An arginine on a loop, reached by aromatic, aliphatic and acidic binder side chains alike, was the most distinctive residue of this site on a 3-hydroxyacyl-[acyl-carrier-protein] dehydratase from Actinomycetota. Beside it lay a largely hydrophobic patch of strands and, near the C-terminus, a proline.

The target sequence: MPDALPAPIHLLPHRHPFLFVDELIELTPGERVRGIWHLTGDEWFFPGHFPGEPVVPGVLQIEALAQTGACAVLAEEKFAGRIPFLTGVSGAKFRRPVIPGDTLHMEVTFGRLSARGGKGHGIATVDGETTCDVELMVVLGPAPS

The starting 78-residue minibinder: SEIEKQLDKFQAIYDKVKNNEIPFLTPEQKKYLLEFLKLFVDPKEIEEDGGLFDADDLKIVVGFILSMIEARKIKNQQ

In silico complex, binder last:
């Protein structure tokens, strides 16, 4: 989907080595987004998590979902440039490990957003199997000057 | 109500920042914090939120903003 949707780096302030969404495949500003993260096995966290048993840390699936969800929020023109603080994570369930070679599909939906931010529901899958299910609370700080 | 209690806390923080009662803040930090706090004290912003952030959510945000102020105190101390 080259040129059809903005690249995450055009919506997000996040950059390597703390950027965990490679591309967007669906975007409805302020409402919902789908993104992709390709796990090659070369990622910086695998040597330590765990030596000899590489698995994506569950907390990084949450972060990837948060970054993906922030794309939907910041794609809304009135929220562009704001700082999306992740202020709450609840109900996180990790149902399948994510390992080298997996492609993580992420979907985040928001019910309603205000100028303060809102709450999103994140679901990550690999090969159609849920790997992470979580509720996220985002507070939008002012754009930096 | 619990929401009103949290909003009163935002107002108290806003008033302190606005009235220069937190002397270690730089003018830029002060401007940023006032703009942030306005989302929680301005009647227009409160009405537009329409209760999306409940009392527990607001309590979390109060703590978050207070921690931001404290972090700036530590960073700005000579």
């Amino acid at each position: 989907m080259p040129d059809a949707l903005p690249a995450p780096i055009h919506l997000l302030p996040h950059r390597h080595p703390f950027l965990f969404v490679d591309e967007l495949i669906e975007l409805t500003p302020g409402e919902r987004v789908r993104g992709i993260w390709h796990l090659t096995g070369d990622e910086w966290f695998f040597p330590g998590h765990f030596p000899g048993e590489p698995v994506v840390p569950g907390v990084l699936q949450i972060e990837a979902l948060a970054q993906t969800g922030a794309c939907a929020v910041l794609a809304e023109e009135k929220f562009a440039g704001r700082i999306p603080f992740l202020t709450g994570v609840s109900g996180a369930k990790f149902r399948r490990p994510v390992i080298p070679g997996d492609t993580l599909h992420m979907e985040v939906t928001f019910g309603r957003l205000s100028a303060r931010g809102g709450k999103g529901h994140g679901i990550a899958t690999v090969d159609g199997e849920t790997t992470c299910d979580v509720e996220l609370m985002v507070v939008l700080g002012p754009a930096p000057s | 109500s619990e929401i009103e209690k949290q909003l009163d806390k935002f107002q108290a923080i806003y008033d302190k920042v606005k009235n220069n009662e937190i002397p270690f803040l730089t003018p830029e930090q002060k401007k940023y914090l006032l703009e942030f706090l306005k989302l929680f004290v301005d009647p227009k912003e409160i009405e537009e939120d329409g209760g999306l952030f409940d009392a527990d959510d607001l309590k979390i945000v109060v703590g978050f903003i207070l921690s931001m102020i404290e972090a700036r105190k530590i960073k700005n101390q000579q």

The binder's helix 2 ran from the target's Pro142 to its Arg116, helix 3 and the following loop met the stretch from Arg112 to Gly118, and helix 4 covered the strands. All structures here were generated by a model, and the effects on binding were estimated from them rather than measured.

Round 1 changed the binder's Phe40 to Trp in helix 2, where the original ring rested against the target's Arg116. Predicted binding was essentially unchanged, so the starting design remained the current lead. Trp kept Arg116 and reached the target's Val139, but the binder's Leu39 lost its backbone hydrogen bond to Arg116. Gains and losses may have cancelled.

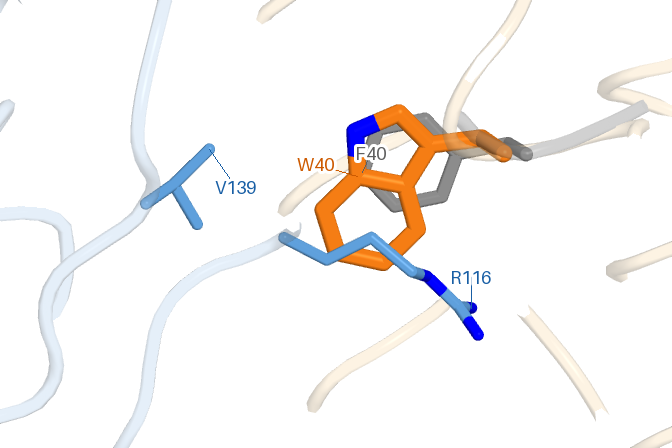
Phe40 to Trp beside Arg116 and Val139, with the old side chain gray, the new one orange and target residues blue. These views use one predicted model apiece and draw its polar contacts as dashes; the text follows the consensus of the predictions, so the two can differ.

In round 2, the binder's loop residue Phe53, which lay against the target's Arg116, Gly117, Gly118 and Val139, went to Arg. This was predicted to diminish binding sharply. The ring's contacts disappeared and the new positive charge sat near the target's Arg112, so lost packing was probably compounded by repulsion.

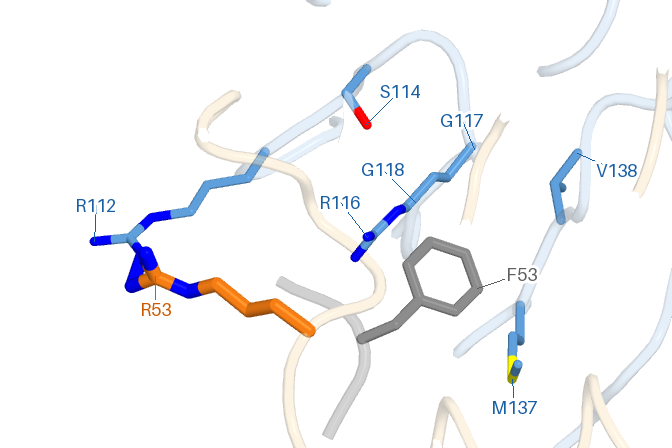
Phe53 to Arg, with the target's Arg112, Arg116, Gly117 and Gly118.

Round 3 tried Phe53 to Leu at that same spot over the target's two glycines. It underperformed in silico, though less severely than Arg. Leu retained only Arg116. Glycines leave the backbone exposed, and a flat ring likely covered that surface better than a shorter, branched side chain could.

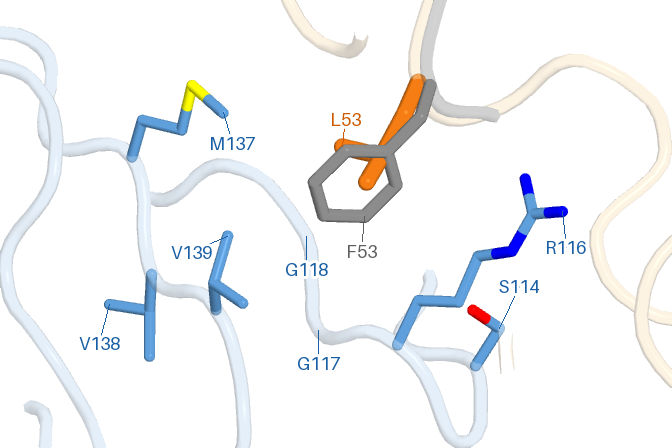
Phe53 to Leu, with the target's Arg116, Gly117, Gly118 and Val139.

Round 4 returned to binder helix 2 with Phe36 to Ile, replacing a ring that touched the target's Phe85, Val139, Gly141 and Pro142. The variant came out far behind in the prediction. Ile reached only Pro142, suggesting that hydrophobicity was not enough without the length to reach the strands.

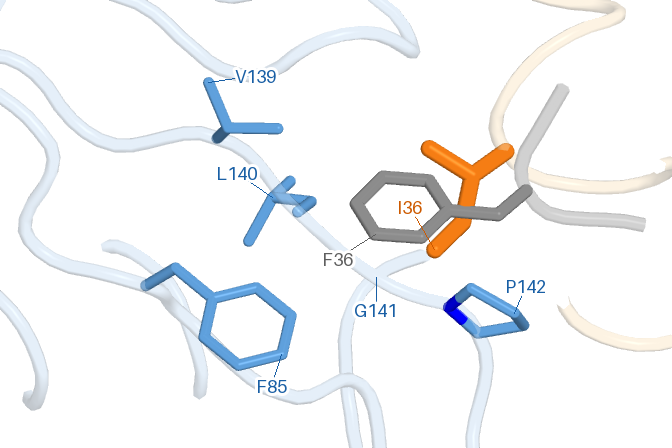
Phe36 to Ile, with the target's Phe85, Val139, Gly141 and Pro142.

Next door, the binder's Glu35 leaned on the target's Pro142, and round 5 changed it to Tyr. A large reduction in affinity was expected. The model could not place this variant reliably, leaving no contacts to explain why. Aromatic rings often stack well on proline, but that rule of thumb did not carry over here.

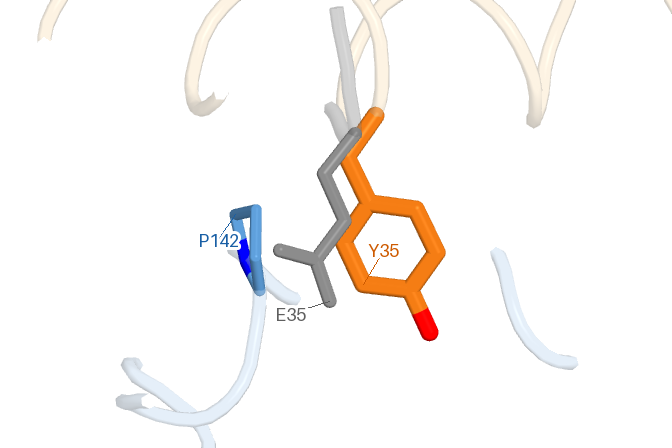
Glu35 to Tyr beside the target's Pro142.

Round 6 changed Tyr32 to Trp, a turn earlier in binder helix 2, where Tyr touched the target's Ile83 and Pro142. This was predicted to boost binding, and the variant became the current lead. Trp gave up Ile83 but lay against Phe85, Gly141 and Pro142, and hydrogen-bonded to the Pro142 backbone. The indole probably suited this spot by combining a broad face with an NH donor.

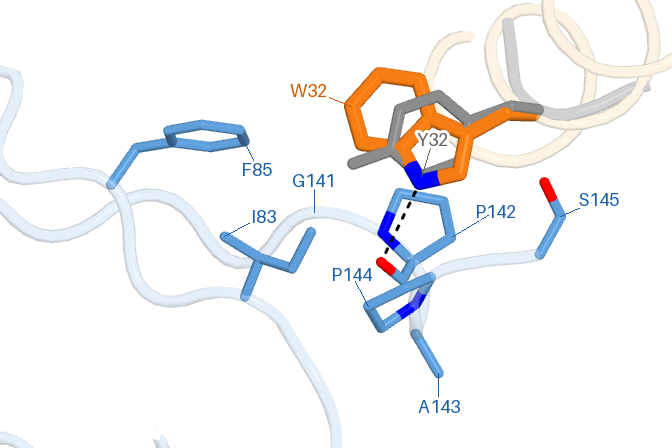
Tyr32 to Trp, with the target's Ile83, Phe85, Gly141 and Pro142.

With Trp32 carried forward, round 7 changed Gly50 to Ser in the binder's loop, where the backbone hydrogen-bonded to the target's Arg112. The variant came out behind in the prediction. That bond survived, although the binder's Asp49 no longer nestled against the target's Ser114. A side chain may have nudged the loop out of its preferred shape.

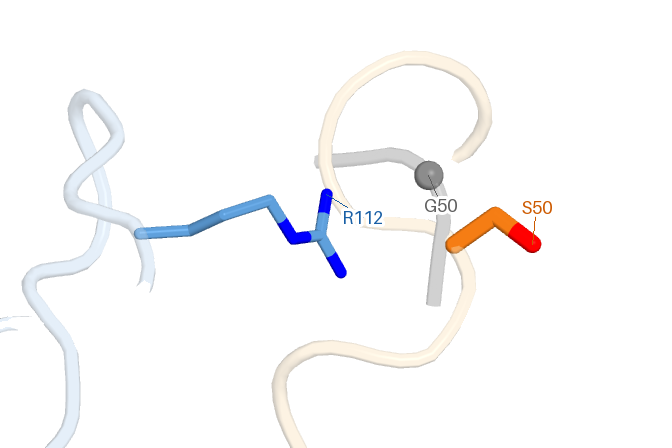
Gly50 to Ser beside the target's Arg112.

Round 8 combined Glu35 to Tyr with Phe53 to Leu, replacing binder residues that touched the target's Pro142 and the Arg116 region, respectively. The pair underperformed badly in silico. No dependable binding arrangement emerged, as with Tyr35 alone, and since each change had been unfavorable separately, both may have contributed.

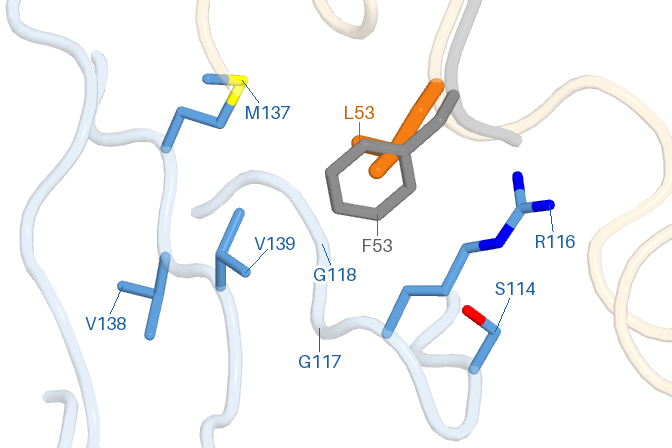
Phe53 to Leu, with the target's Arg116, Gly117, Gly118 and Val139.

Round 9 paired Phe40 to Leu with Asp49 to Lys. Both original binder residues touched the target's Arg116, and Asp49, in helix 3, also formed a salt bridge with it and hydrogen-bonded to Ser114 and, through the backbone, Arg112. Together the changes were predicted to destabilize the complex greatly, and its geometry became uncertain. Reversing a charge beside arginines was a plausible cause, but Leu40 was never tested alone.

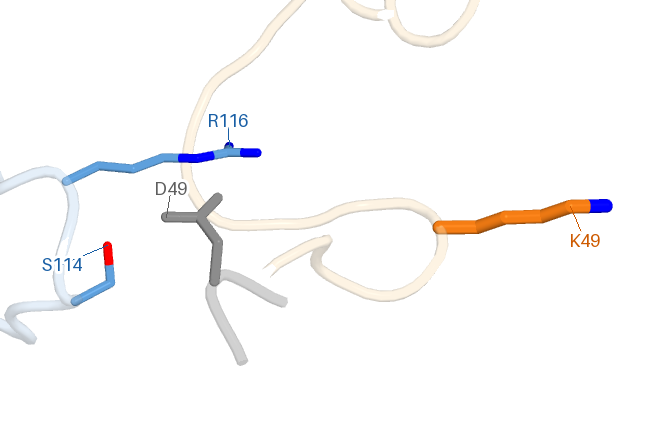
Asp49 to Lys laid onto the earlier design's pose, beside the target's Ser114 and Arg116.

Round 10 made two changes in binder helix 3, Ile46 to Tyr and Glu48 to His. Ile46 only grazed the target's Arg116, as Glu48 did Arg112 and Ser114. The combination was expected to reduce affinity. Tyr settled against Arg116, but His found no lasting partner, and the binder's Leu39, Asp49 and Leu52 each lost contact with part of that target loop. Disturbed neighbors or the missing negative charge may have outweighed the new contact.

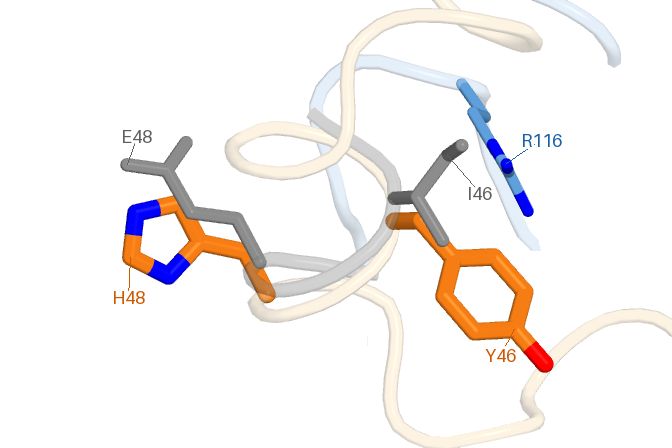
Ile46 to Tyr and Glu48 to His, with the target's Arg116.

In round 11, Glu28 to Gln accompanied Gly50 to Ile. The binder's Glu28, in helix 2, brushed the target's Ser145, while Gly50 made its backbone bond to Arg112. The prediction put this variant far behind. Both interactions persisted, but the binder's Leu39, Asp49 and Leu52 again shed contacts. A branched residue could have strained the loop, though Gln28's share was not isolated.

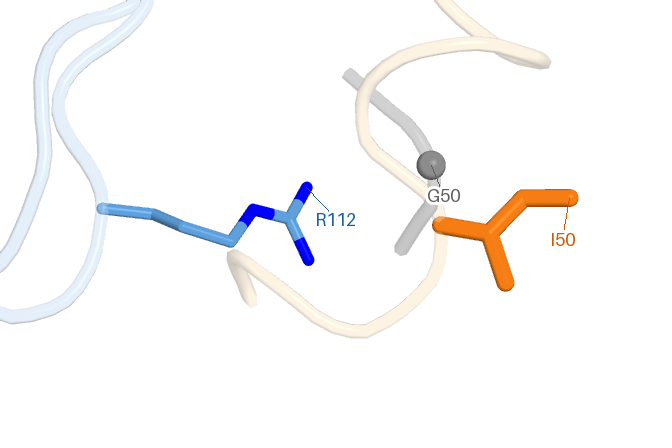
Gly50 to Ile beside the target's Arg112.

Round 12 revisited Phe40 to Trp, now with Trp32 present and the binder's Phe40 still against the target's Arg116. It finished about level with the current lead in silico and was not kept. Trp again added Val139, while the binder's Leu39 lost its hold on Arg116 and Asp49 its backbone bond to Arg112, apparently another even trade.

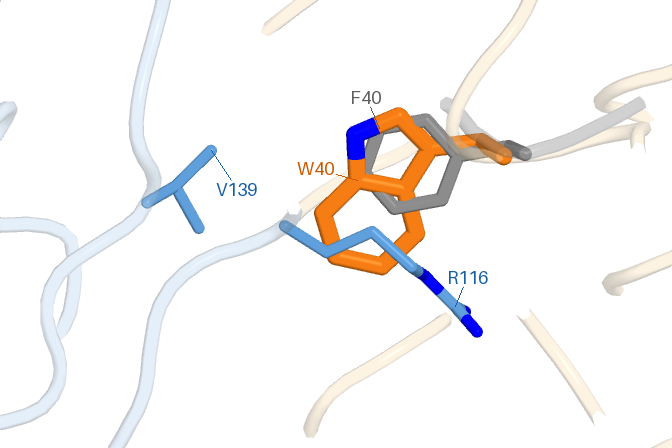
Phe40 to Trp, with the target's Arg116 and Val139.

Round 13 changed Gly50 to Phe, at the binder position whose backbone bonded to the target's Arg112. Binding was predicted to diminish steeply. That bond remained, but the ring gained no packing of its own, Asp49 lost its bond to Arg112, and the binder's Trp32 and Leu39 lost contacts too. Together with Ser and Ile, this suggested a loop with little tolerance for bulk.

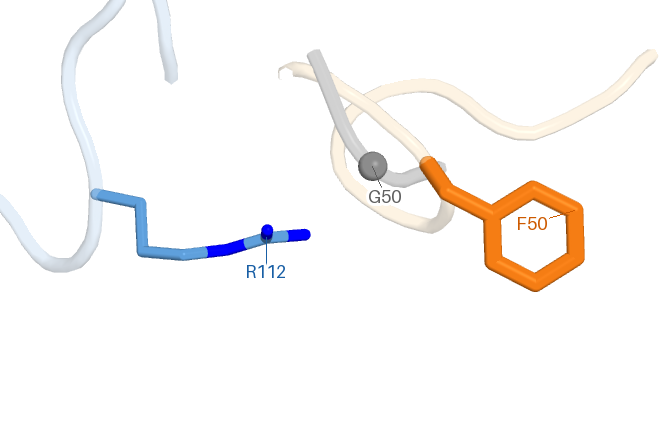
Gly50 to Phe beside the target's Arg112.

Round 14 joined Glu35 to Tyr with Leu58 to Ile. The binder's Glu35 touched the target's Pro142, and Leu58, in helix 4, only skimmed Arg116. Strong destabilization of the complex was predicted, again without a trustworthy placement. Tyr35 had done the same by itself, so little could be learned about Ile58.

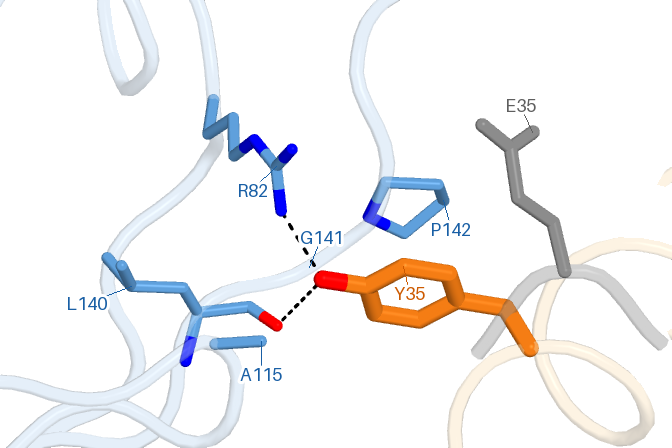
Glu35 to Tyr, with the target's Arg82, Ala115 and Pro142.

Round 15 brought Glu45 to Met in binder helix 3 and Phe64 to Leu in helix 4. Glu45 lay just within reach of the target's Ala115, while Phe64 rested on Phe85 and Thr87. The pair was expected to enhance affinity and became the current lead. Met only brushed Ala115 and Arg116, and Leu kept Phe85 but not Thr87. Meanwhile, the binder's Met68 reached Phe85, and Glu48 met Ser114 and hydrogen-bonded to the Ala115 backbone. The helices may have seated more closely, but neither change could be credited alone.

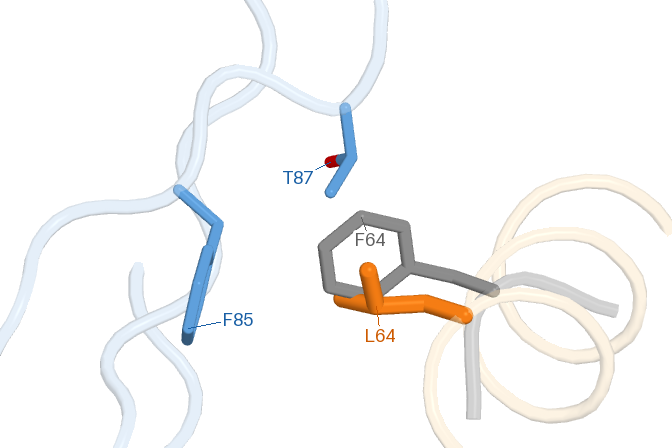
Phe64 to Leu, with the target's Phe85 and Thr87.

With Trp32, Met45 and Leu64 in place, round 16 changed the binder's Phe36 to Thr, removing the ring that spanned the target's Phe85, Val139, Gly141 and Pro142. This underperformed by a wide margin in silico. Thr scarcely reached Pro142, and Trp32 lost its hydrogen bond there. As with Ile, a short side chain likely left the hydrophobic patch unfilled.

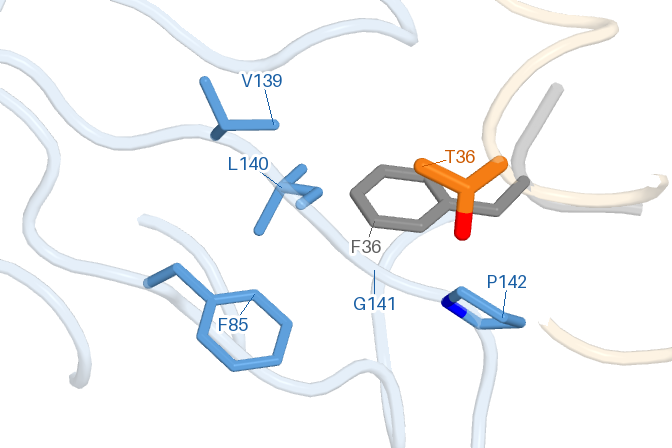
Phe36 to Thr, with the target's Phe85, Val139, Gly141 and Pro142.

Round 17 combined Phe40 to Trp with Gly50 to Ser. The binder's Phe40 lay against the target's Arg116, and Gly50 now only grazed Arg112. Predicted affinity was about the same, so the current lead stayed. Trp added Val139 and Ser50 made a backbone bond to Arg112, but the binder's Trp32, Leu39 and Glu48 each lost an interaction. Ser's earlier penalty was not evident, perhaps because of Trp40 or the altered background.

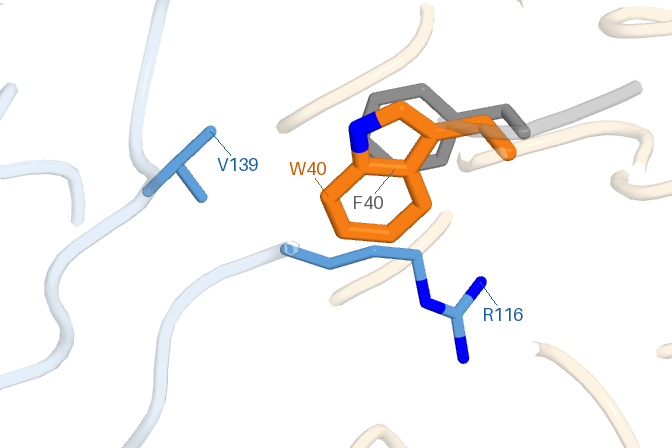
Phe40 to Trp, with the target's Arg116 and Val139.

The best design overall was therefore the one from round 15, carrying Tyr32 to Trp, Glu45 to Met and Phe64 to Leu. It came out far ahead of the start in the prediction, with a confidently modelled interface.

Its sequence: SEIEKQLDKFQAIYDKVKNNEIPFLTPEQKKWLLEFLKLFVDPKMIEEDGGLFDADDLKIVVGLILSMIEARKIKNQQ

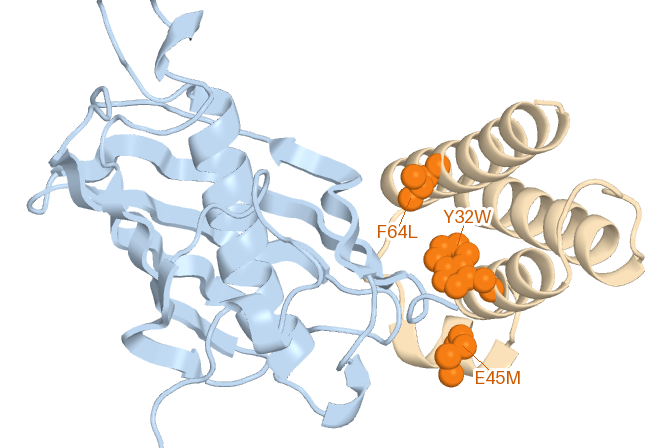
The final complex, with the target pale blue, the binder pale orange and the side chains that differ from the start as orange spheres.

The predictions favored aromatic residues at three binder positions: Trp32 against the target's Phe85, Gly141 and Pro142, with hydrogen bonding to the backbone there, Phe36 across Phe85, Val139 and Pro142, and Phe53 over Arg116, Gly117 and Val139. Position 40 accepted Phe or Trp beside Arg116. Leu64 against Phe85 and Met at 45 were favored as a pair.

Around these, the modelled interface used acidic binder residues, with Asp49 bridging to the target's Arg116, Asp57 to Lys119, and Glu48 bonding to the Ala115 backbone. The binder's Leu39 and Leu52 lined the arginine-bearing loop, while Ile60, Val61 and Met68 covered the strands, though these residues and Asp57 were never varied. The predictions argued against shrinking the rings at 36 and 53, placing Tyr at 35, adding bulk in place of Gly50, and bringing positive charge near the target's Arg112 and Arg116.